# Side-chain choices in a minibinder for a DUF2948 protein

The target is a DUF2948 domain-containing protein from Alphaproteobacteria, or possibly one domain of it.

Target sequence: MTTEEKIRLTASKDKDLKIISYLCQDAIFSKEEILFDKEKKLFIATFSRYCWEKEENNINKKNESHFRVVSGLQIKNVNSINYKNLNTKDLFLNLLAITNKKNKIFLHFSESIEIMLNYEKMSVLIEDIDVPWPTKLKPKHDI

Its site combines hydrophobic and aromatic residues (Leu9, Ile19, Tyr22, Leu23, Trp52, Ile59) with lysines (Lys15, Lys18) and an acidic helical stretch (Glu53, Glu55, Glu56).

The starting binder has 64 residues: NIPQFDEVAIRLLLVGLAKGKANPVIAEYVEEAMEENPEVKEYFEEMLKKYGLEKEYEEFKASL

Backbone model:
């Protein structure tokens, strides 16, 4: 069934990125799993995300099932990145939104932590790596 | 068959409708996808009927 398939989505324009941003809402990144290869112009991060898209399977059920999955974010054509408010004691980052302004993609994390990526042509891939697992912890804020 | 991107956007919209918290940005994506691809419109309408969300969708559109 298509509802149980892994997500693999590529955004090449702003409207696509808004959907990817929603899918990554409240994702938990590990600082050590964020990599930038300047020679290949490739930004890669892996993270745990709440499966917002799978709640439709629970619309009419008494006990909603909640899932998380390990996913990867790949951004191509990146010339440089810049960190804001990131300090050495932060081990995990909570992603709130992904936005685009001109040729800059911004990863907005809690605590005003930010990663800015300068890019030439938008190519943003989100791909689920592993099988989703059940969780009791649903993110509390709406978007 | 419809593109996975459109199917995912529709799933997100359906969940929002069921909870009374539909997201206008997601709805705009789905509307544009339906304009570009009649199969997406057919799929969305089938899903609305399947989950009994036609009234919720009409109420959401009226609130915009």
């Amino acid at each position: 069934m298509t509802t149980e398939e892994k997500i693999r989505l590529t955004a090449s324009k702003d409207k696509d990125l808004k959907i990817i941003s929603y899918l990554c809402q409240d994702a938990i990144f590990s600082k050590e799993e964020i990599l930038f290869d300047k020679e290949k112009k490739l930004f890669i991060a892996t993270f745990s995300r709440y499966c917002w898209e799978k709640e439709e399977n629970n619309i009419n059920k008494k006990n909603e099932s909640h899932f998380r999955v390990v996913s990867g974010l790949q951004i191509k054509n990146v010339n440089s990145i810049n960190y804001k408010n990131l300090n050495t004691k932060d081990l995990f980052l909570n992603l709130l939104a992904i936005t685009n302004k001109k040729n800059k993609i911004f990863l907005h994390f809690s605590e005003s932590i930010e990663i800015m990526l300068n890019y030439e042509k938008m190519s943003v891939l989100i791909e689920d790596i592993d099988v989703p697992w059940p969780t009791k912890l649903k993110p509390k804020h709406d978007i | 068959n419809i593109p996975q991107f459109d199917e995912v956007a529709i799933r997100l919209l359906l969940v929002g409708l069921a909870k009374g918290k539909a997201n206008p940005v997601i709805a705009e994506y789905v509307e544009e996808a339906m304009e570009e691809n009649p199969e997406v419109k057919e799929y969305f309408e089938e899903m609305l009927k399947k989950y009994g969300l036609e009234k919720e969708y009409e109420e959401f559109k009226a609130s915009l």

Structures and outcomes alike are computed rather than measured, with each effect drawn from a comparison of modelled interfaces. Every replacement is in the binder, and each mutant is compared with the baseline, the best design so far.

## p.Arg11Tyr

What happens when tyrosine replaces this arginine in helix 1?

Prediction: The mutant ranks lower. Arg11 rests against target Glu56, but with tyrosine the binder cannot be placed reliably, so the cause stays open.

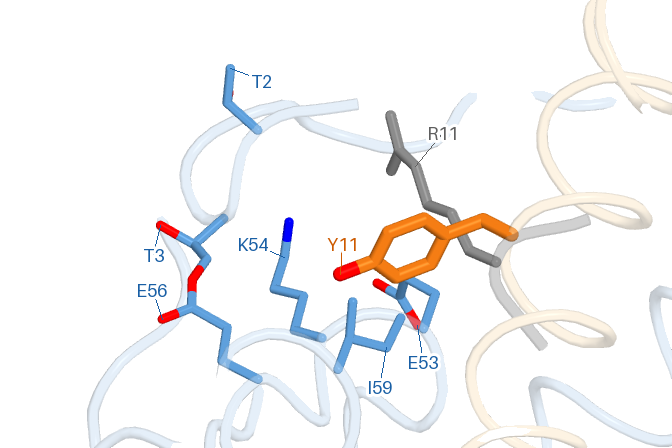
p.Arg11Tyr near target Glu53 and Glu56, with the old side chain gray, the new one orange and target residues blue. These views use one predicted model apiece and draw its polar contacts as dashes; the text goes by what most predictions agree on, which may be fewer bonds.

## p.Phe5Asn and p.Val15Lys

How does helix 1 fare with asparagine at 5 and lysine at 15?

Prediction: It is expected to bind far worse. Phe5 lies against target Leu9, Asp16, Ile19 and Ile20, and Val15 against target Glu55 and Glu56. Lost hydrophobic packing is plausible, but the new arrangement is uncertain and neither replacement is isolated.

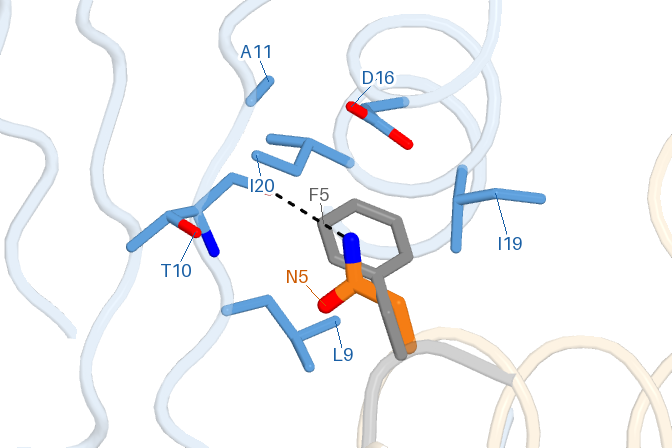
p.Phe5Asn among target Leu9, Asp16, Ile19 and Ile20.

## p.Val15Ile and p.Ala18Lys

What if two helix 1 side chains grow, to isoleucine and lysine?

Prediction: The ranking hardly moves. Ile15 additionally reaches target Glu53, and Lys18 keeps alanine's contact with target Ile59 while hydrogen-bonding to Asn60. Binder Lys19 loses its salt bridge to target Glu55, perhaps offsetting the gains.

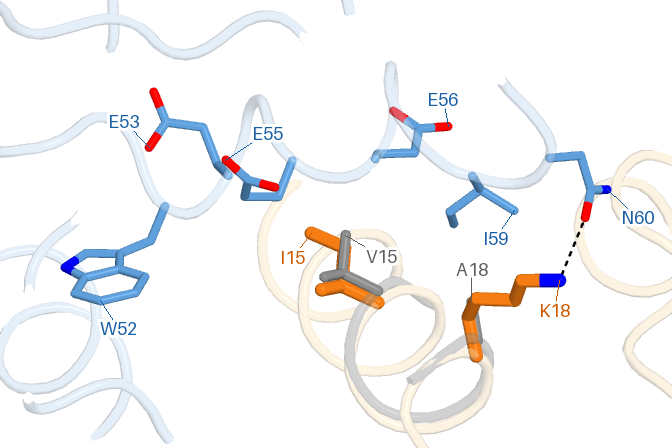
p.Val15Ile and p.Ala18Lys beside target Glu53, Glu55, Ile59 and Asn60.

## p.Leu12Lys

Does a positive charge suit position 12 in helix 1?

Prediction: This mutant ranks far lower. Leu12 nestles among target Tyr22, Leu23, Trp52 and Glu53, whereas lysine yields no dependable complex. Burying a charge probably costs more than the nearby glutamate repays.

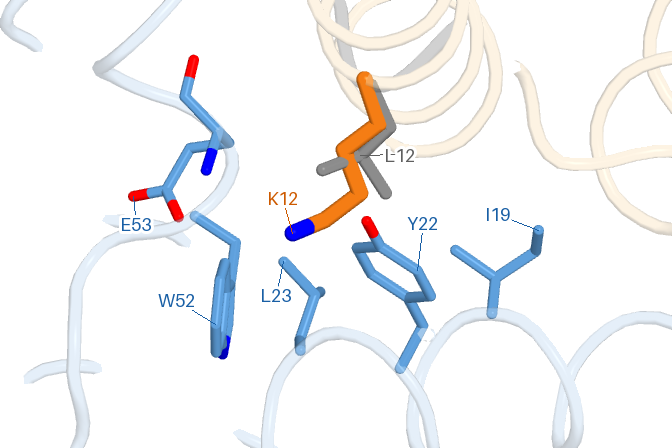
p.Leu12Lys, overlaid on the earlier design's pose, with target Tyr22, Leu23 and Trp52.

## p.Val8Asn

One turn earlier, can asparagine stand in for valine?

Prediction: Modelled binding is far worse. Val8 touches target Ile7, Leu9 and Leu23, whose side chains offer an amide no hydrogen bonds. That mismatch is a likely cause, though the mutant's placement is unresolved.

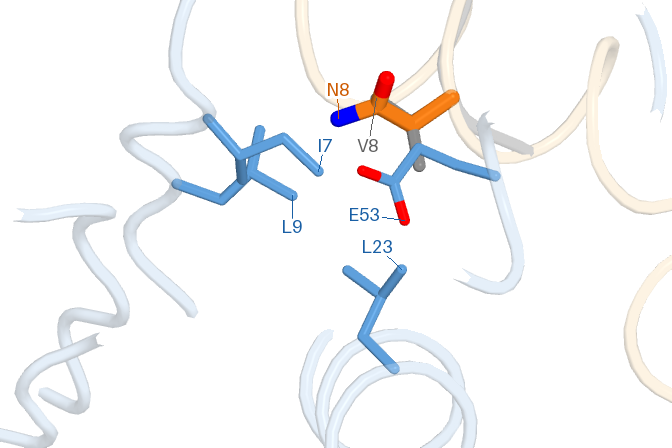
p.Val8Asn, overlaid on the earlier design's pose, with target Ile7, Leu9 and Leu23.

## p.Leu12Gln

What about glutamine, polar but uncharged, at position 12?

Prediction: It too ranks far lower. Leucine's fit against target Leu23 and Trp52 gives way to an uncertain arrangement, suggesting that the difficulty here goes beyond charge.

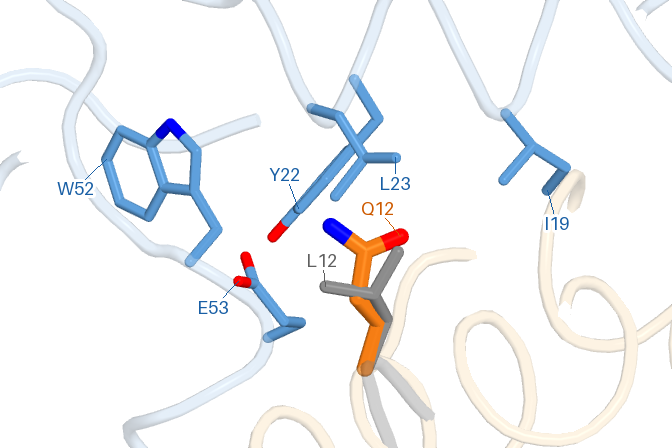
p.Leu12Gln, overlaid on the earlier design's pose, with target Tyr22, Leu23 and Trp52.

## p.Asn23Gln

Does one extra methylene matter in the loop after helix 1?

Prediction: The mutant is predicted to bind far better and becomes the baseline. Asn23 only grazes target Tyr22, while Gln23 lies against it and forms a hydrogen bond, so longer reach probably helps. Binder Arg11 also gains a salt bridge to target Glu5, and binder Tyr51 a backbone hydrogen bond to target Asn60.

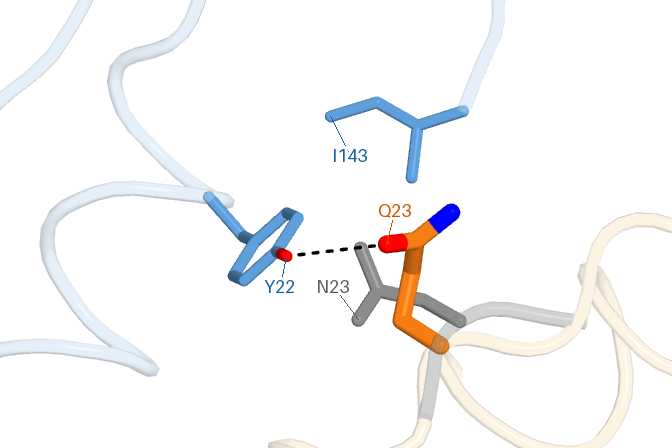
p.Asn23Gln beside target Tyr22 and Ile143.

## p.Leu12Tyr

Would an aromatic ring serve at position 12?

Prediction: Tyrosine ranks far lower. In this baseline Leu12 meets target Leu23, Trp52 and Glu53, and the mutant has no trustworthy placement. The pocket seems to favor leucine's shape as well as its nonpolar character.

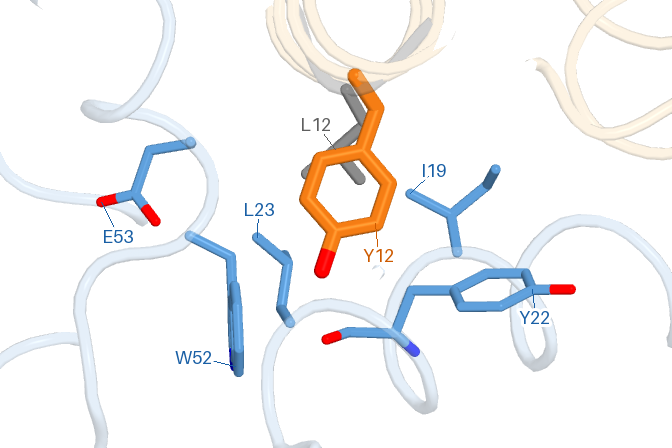
p.Leu12Tyr among target Leu23, Trp52 and Glu53.

## p.Arg11Met

How does flexible, neutral methionine compare with arginine at 11?

Prediction: It should bind worse, by the computation. Met11 still touches target Met1 and Glu56 and adds Glu53, but the salt bridges to Glu5 and Glu56 disappear. Binder Tyr51 also loses its hydrogen bond to target Glu56, so the missing charge need not be the cause.

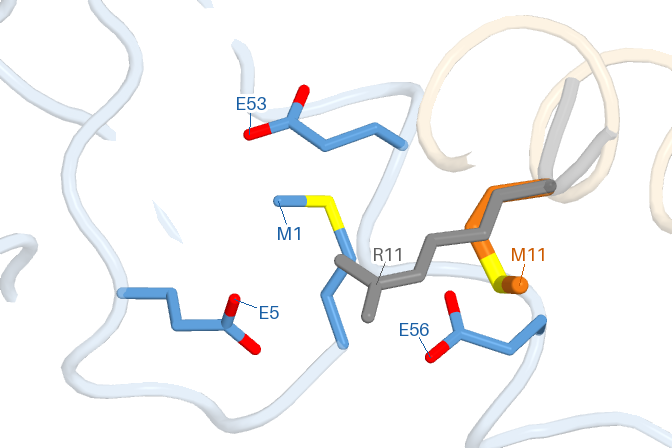
p.Arg11Met with target Met1, Glu5, Glu53 and Glu56.

## p.Gln4Tyr

What does tyrosine do near the start of helix 1?

Prediction: The design ranks far lower. Gln4 hydrogen-bonds to the target backbone at Lys6 and Arg8. Tyr4 bonds to target Glu5 instead, and binder Phe5 and Lys21 lose contacts with target Ile20 and Asp142, respectively. The backbone bonds may hold the helix in register.

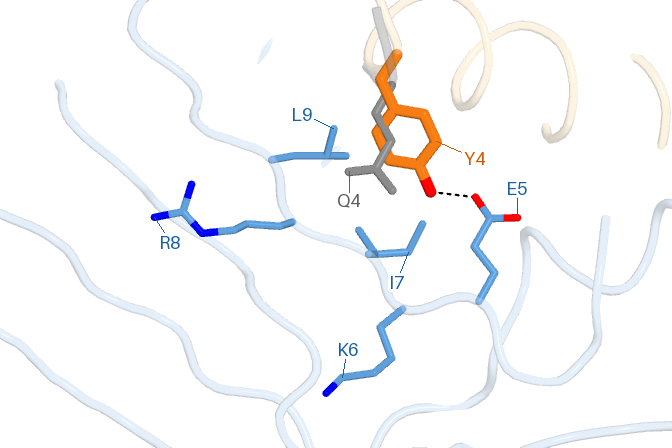
p.Gln4Tyr alongside target Glu5, Lys6, Arg8 and Leu9.

## p.Tyr51Lys

In helix 3, how does lysine fare in place of tyrosine?

Prediction: Expected binding is far worse. Lys51 trades tyrosine's hydrogen bond to target Glu56 for a salt bridge and still touches Ile59, while binder Arg11 loses its bridge to target Glu5. A ring may cover this surface better than a flexible chain.

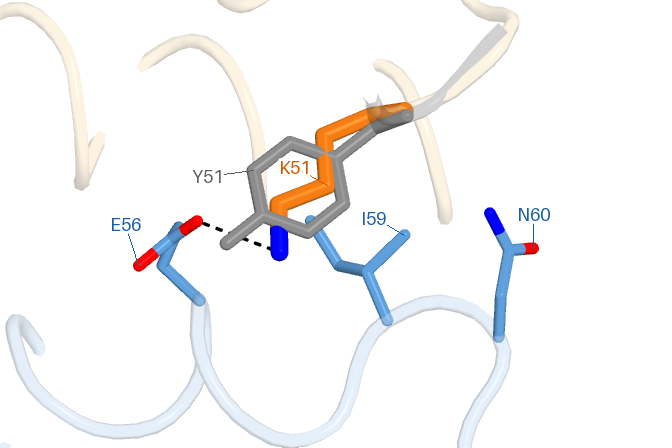
p.Tyr51Lys near target Glu56, Ile59 and Asn60.

## p.Val25Glu and p.Tyr51His

What follows from glutamate in helix 2 together with histidine at 51?

Prediction: The pair ranks higher, and both are carried forward. Like valine, Glu25 touches target Lys18, but it hydrogen-bonds to target Tyr22 where valine only made packing contact. His51 keeps a ring and tyrosine's contacts with target Glu56, Ile59 and Asn60. Neither replacement can be credited alone.

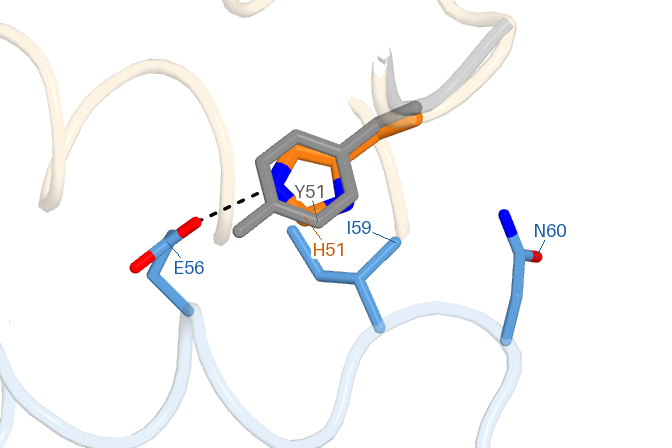
p.Tyr51His near target Glu56, Ile59 and Asn60.

## p.Glu25Gln

Suppose position 25 keeps its shape but loses its charge: what then?

Prediction: The mutant is predicted to bind worse. Gln25 retains the contact with target Lys18 and the hydrogen bond to Tyr22. With contacts unchanged, weaker attraction to that lysine is a reasonable inference.

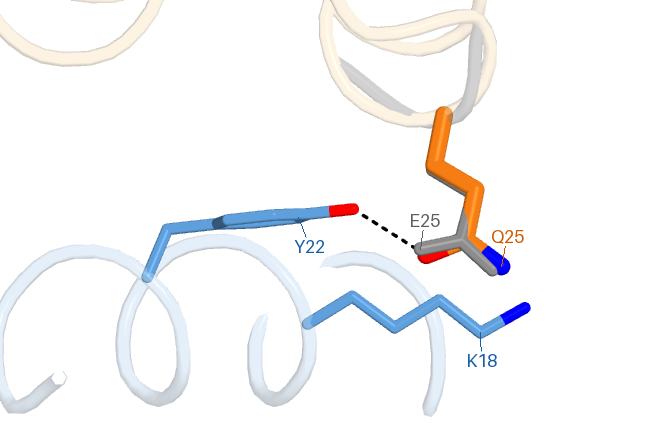
p.Glu25Gln beside target Lys18 and Tyr22.

## p.Phe5Leu

How does a smaller hydrophobic side chain do at position 5?

Prediction: Leucine ranks higher and joins the baseline. It meets target Leu9, Asp16 and Ile19 just as phenylalanine does, so local contacts do not explain the gain. Elsewhere, binder Glu25 and Glu36 gain salt bridges to target Lys18 and Lys15, respectively, while binder Gln23 loses its hydrogen bond to target Tyr22.

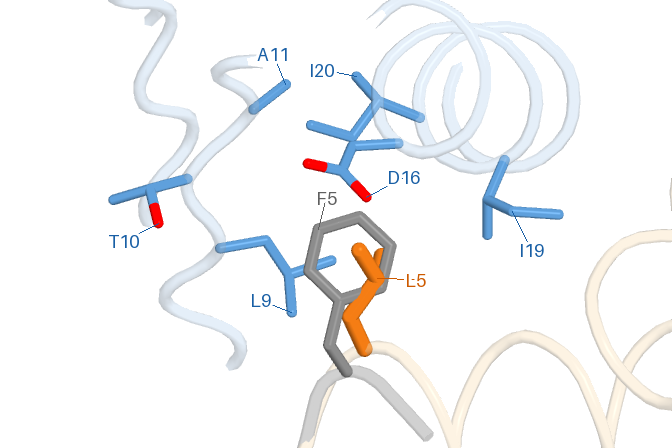
p.Phe5Leu among target Leu9, Asp16 and Ile19.

## p.Val15Ile

What does isoleucine at 15 do by itself?

Prediction: The ranking is essentially level. Ile15 adds target Glu53 to valine's contacts with Glu55 and Glu56, while binder Leu12 loses touch with target Leu23. Valine stays.

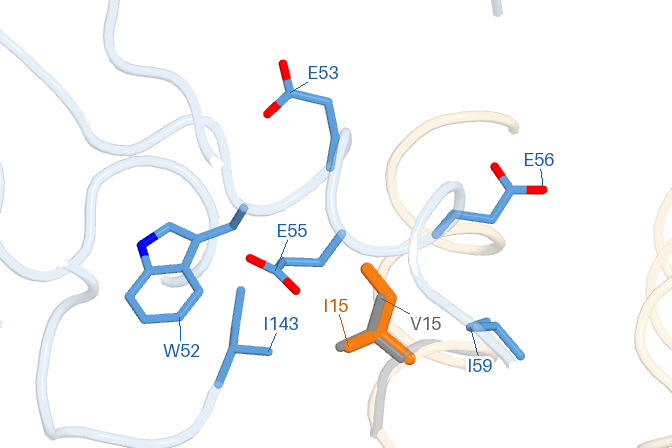
p.Val15Ile beside target Glu53, Glu55 and Glu56.

## p.Glu25Met

Can methionine take over from glutamate at 25?

Prediction: Computed binding is far worse. Met25 still rests on target Lys18 but forms neither the salt bridge to it nor the hydrogen bond to Tyr22. Taken with glutamine's milder drop, this suggests that both charge and hydrogen bonding count.

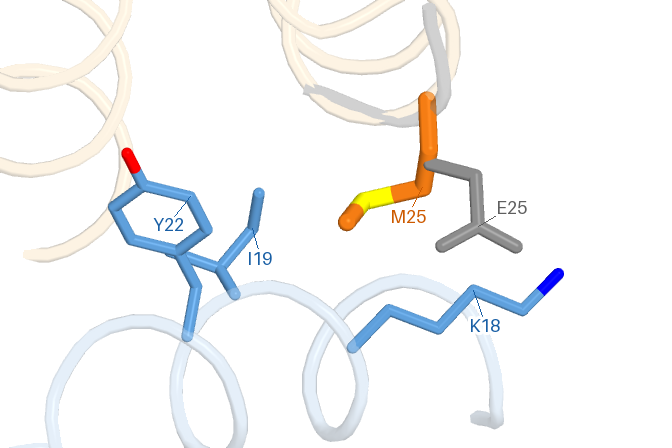
p.Glu25Met with target Lys18, Ile19 and Tyr22.

## p.Arg11Ala

What if position 11 is trimmed to alanine?

Prediction: It ranks about the same, and arginine stays. Ala11 touches target Glu53 and Glu56 without arginine's salt bridge, and binder Leu14 gains contact with that same Glu56. The bridge therefore looks dispensable in this baseline.

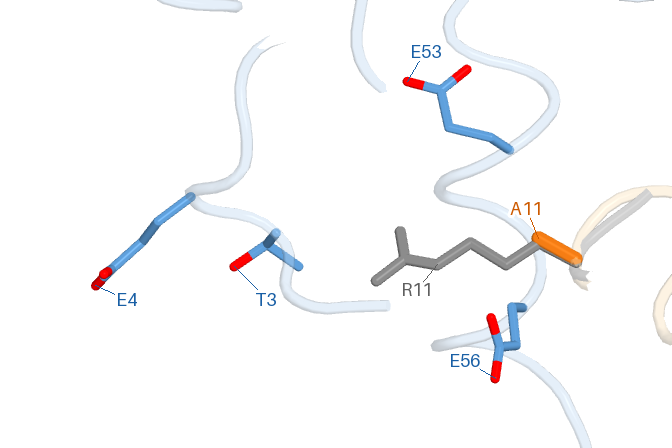
p.Arg11Ala near target Glu53 and Glu56.

## p.Leu14Phe

Does phenylalanine at position 14 of helix 1 make a difference?

Prediction: Modelled binding is about unchanged, and leucine stays. Either side chain only brushes target Glu56 and Ile59, probably too lightly to matter.

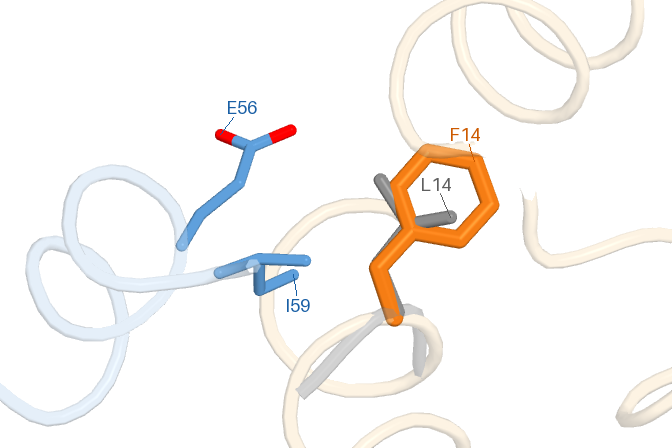
p.Leu14Phe near target Glu56 and Ile59.

## p.Leu5Lys and p.Gln23Asn

How does lysine at 5 combine with a return to asparagine at 23?

Prediction: The mutant ranks far lower. Lys5 gains a salt bridge to target Asp16 and a hydrogen bond to the backbone of Thr10, but loses Ile19. Binder Asn23 still touches target Tyr22. Lost hydrophobic contact, the shorter amide or both could be responsible.

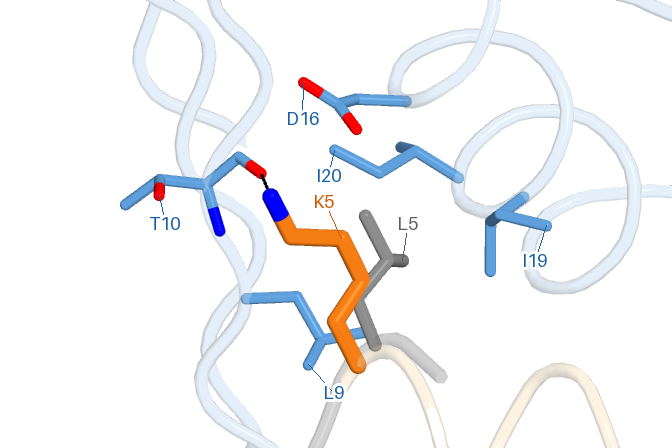
p.Leu5Lys among target Leu9, Thr10, Asp16 and Ile19.

## The resulting design and what the target asks for

The best design carries p.Phe5Leu, p.Asn23Gln, p.Val25Glu and p.Tyr51His. It ranks far higher than the start, and its interface is predicted with confidence.

Final sequence: NIPQLDEVAIRLLLVGLAKGKAQPEIAEYVEEAMEENPEVKEYFEEMLKKHGLEKEYEEFKASL

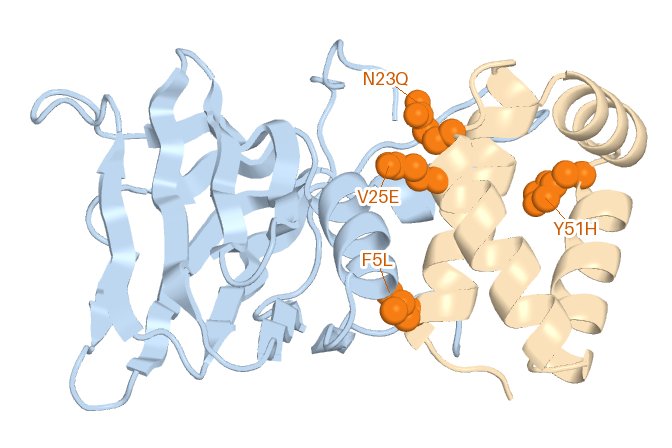
The final complex, with the target pale blue, the binder pale orange and side chains that differ from the start as orange spheres.

The predictions favor a nonpolar face on helix 1, with binder Leu5, Val8 and Leu12 covering target Leu9, Ile19, Leu23 and Trp52, and binder Gln4 bonding to the target backbone. Around that face, they favor glutamine at 23 to reach target Tyr22, glutamate at 25 for target Lys18 and Tyr22, and a hydrogen-bonding ring at 51 against target Glu56 and Ile59.

They disfavor polar side chains at binder positions 8 and 12, and possibly 5, along with tyrosine at 4 or 12, glutamine or methionine at 25, and lysine at 51. Position 11 accepts alanine but fares worse with tyrosine or methionine, while 14 and 15 tolerate the hydrophobic replacements tried. A new salt bridge alone is no assurance of better predicted binding.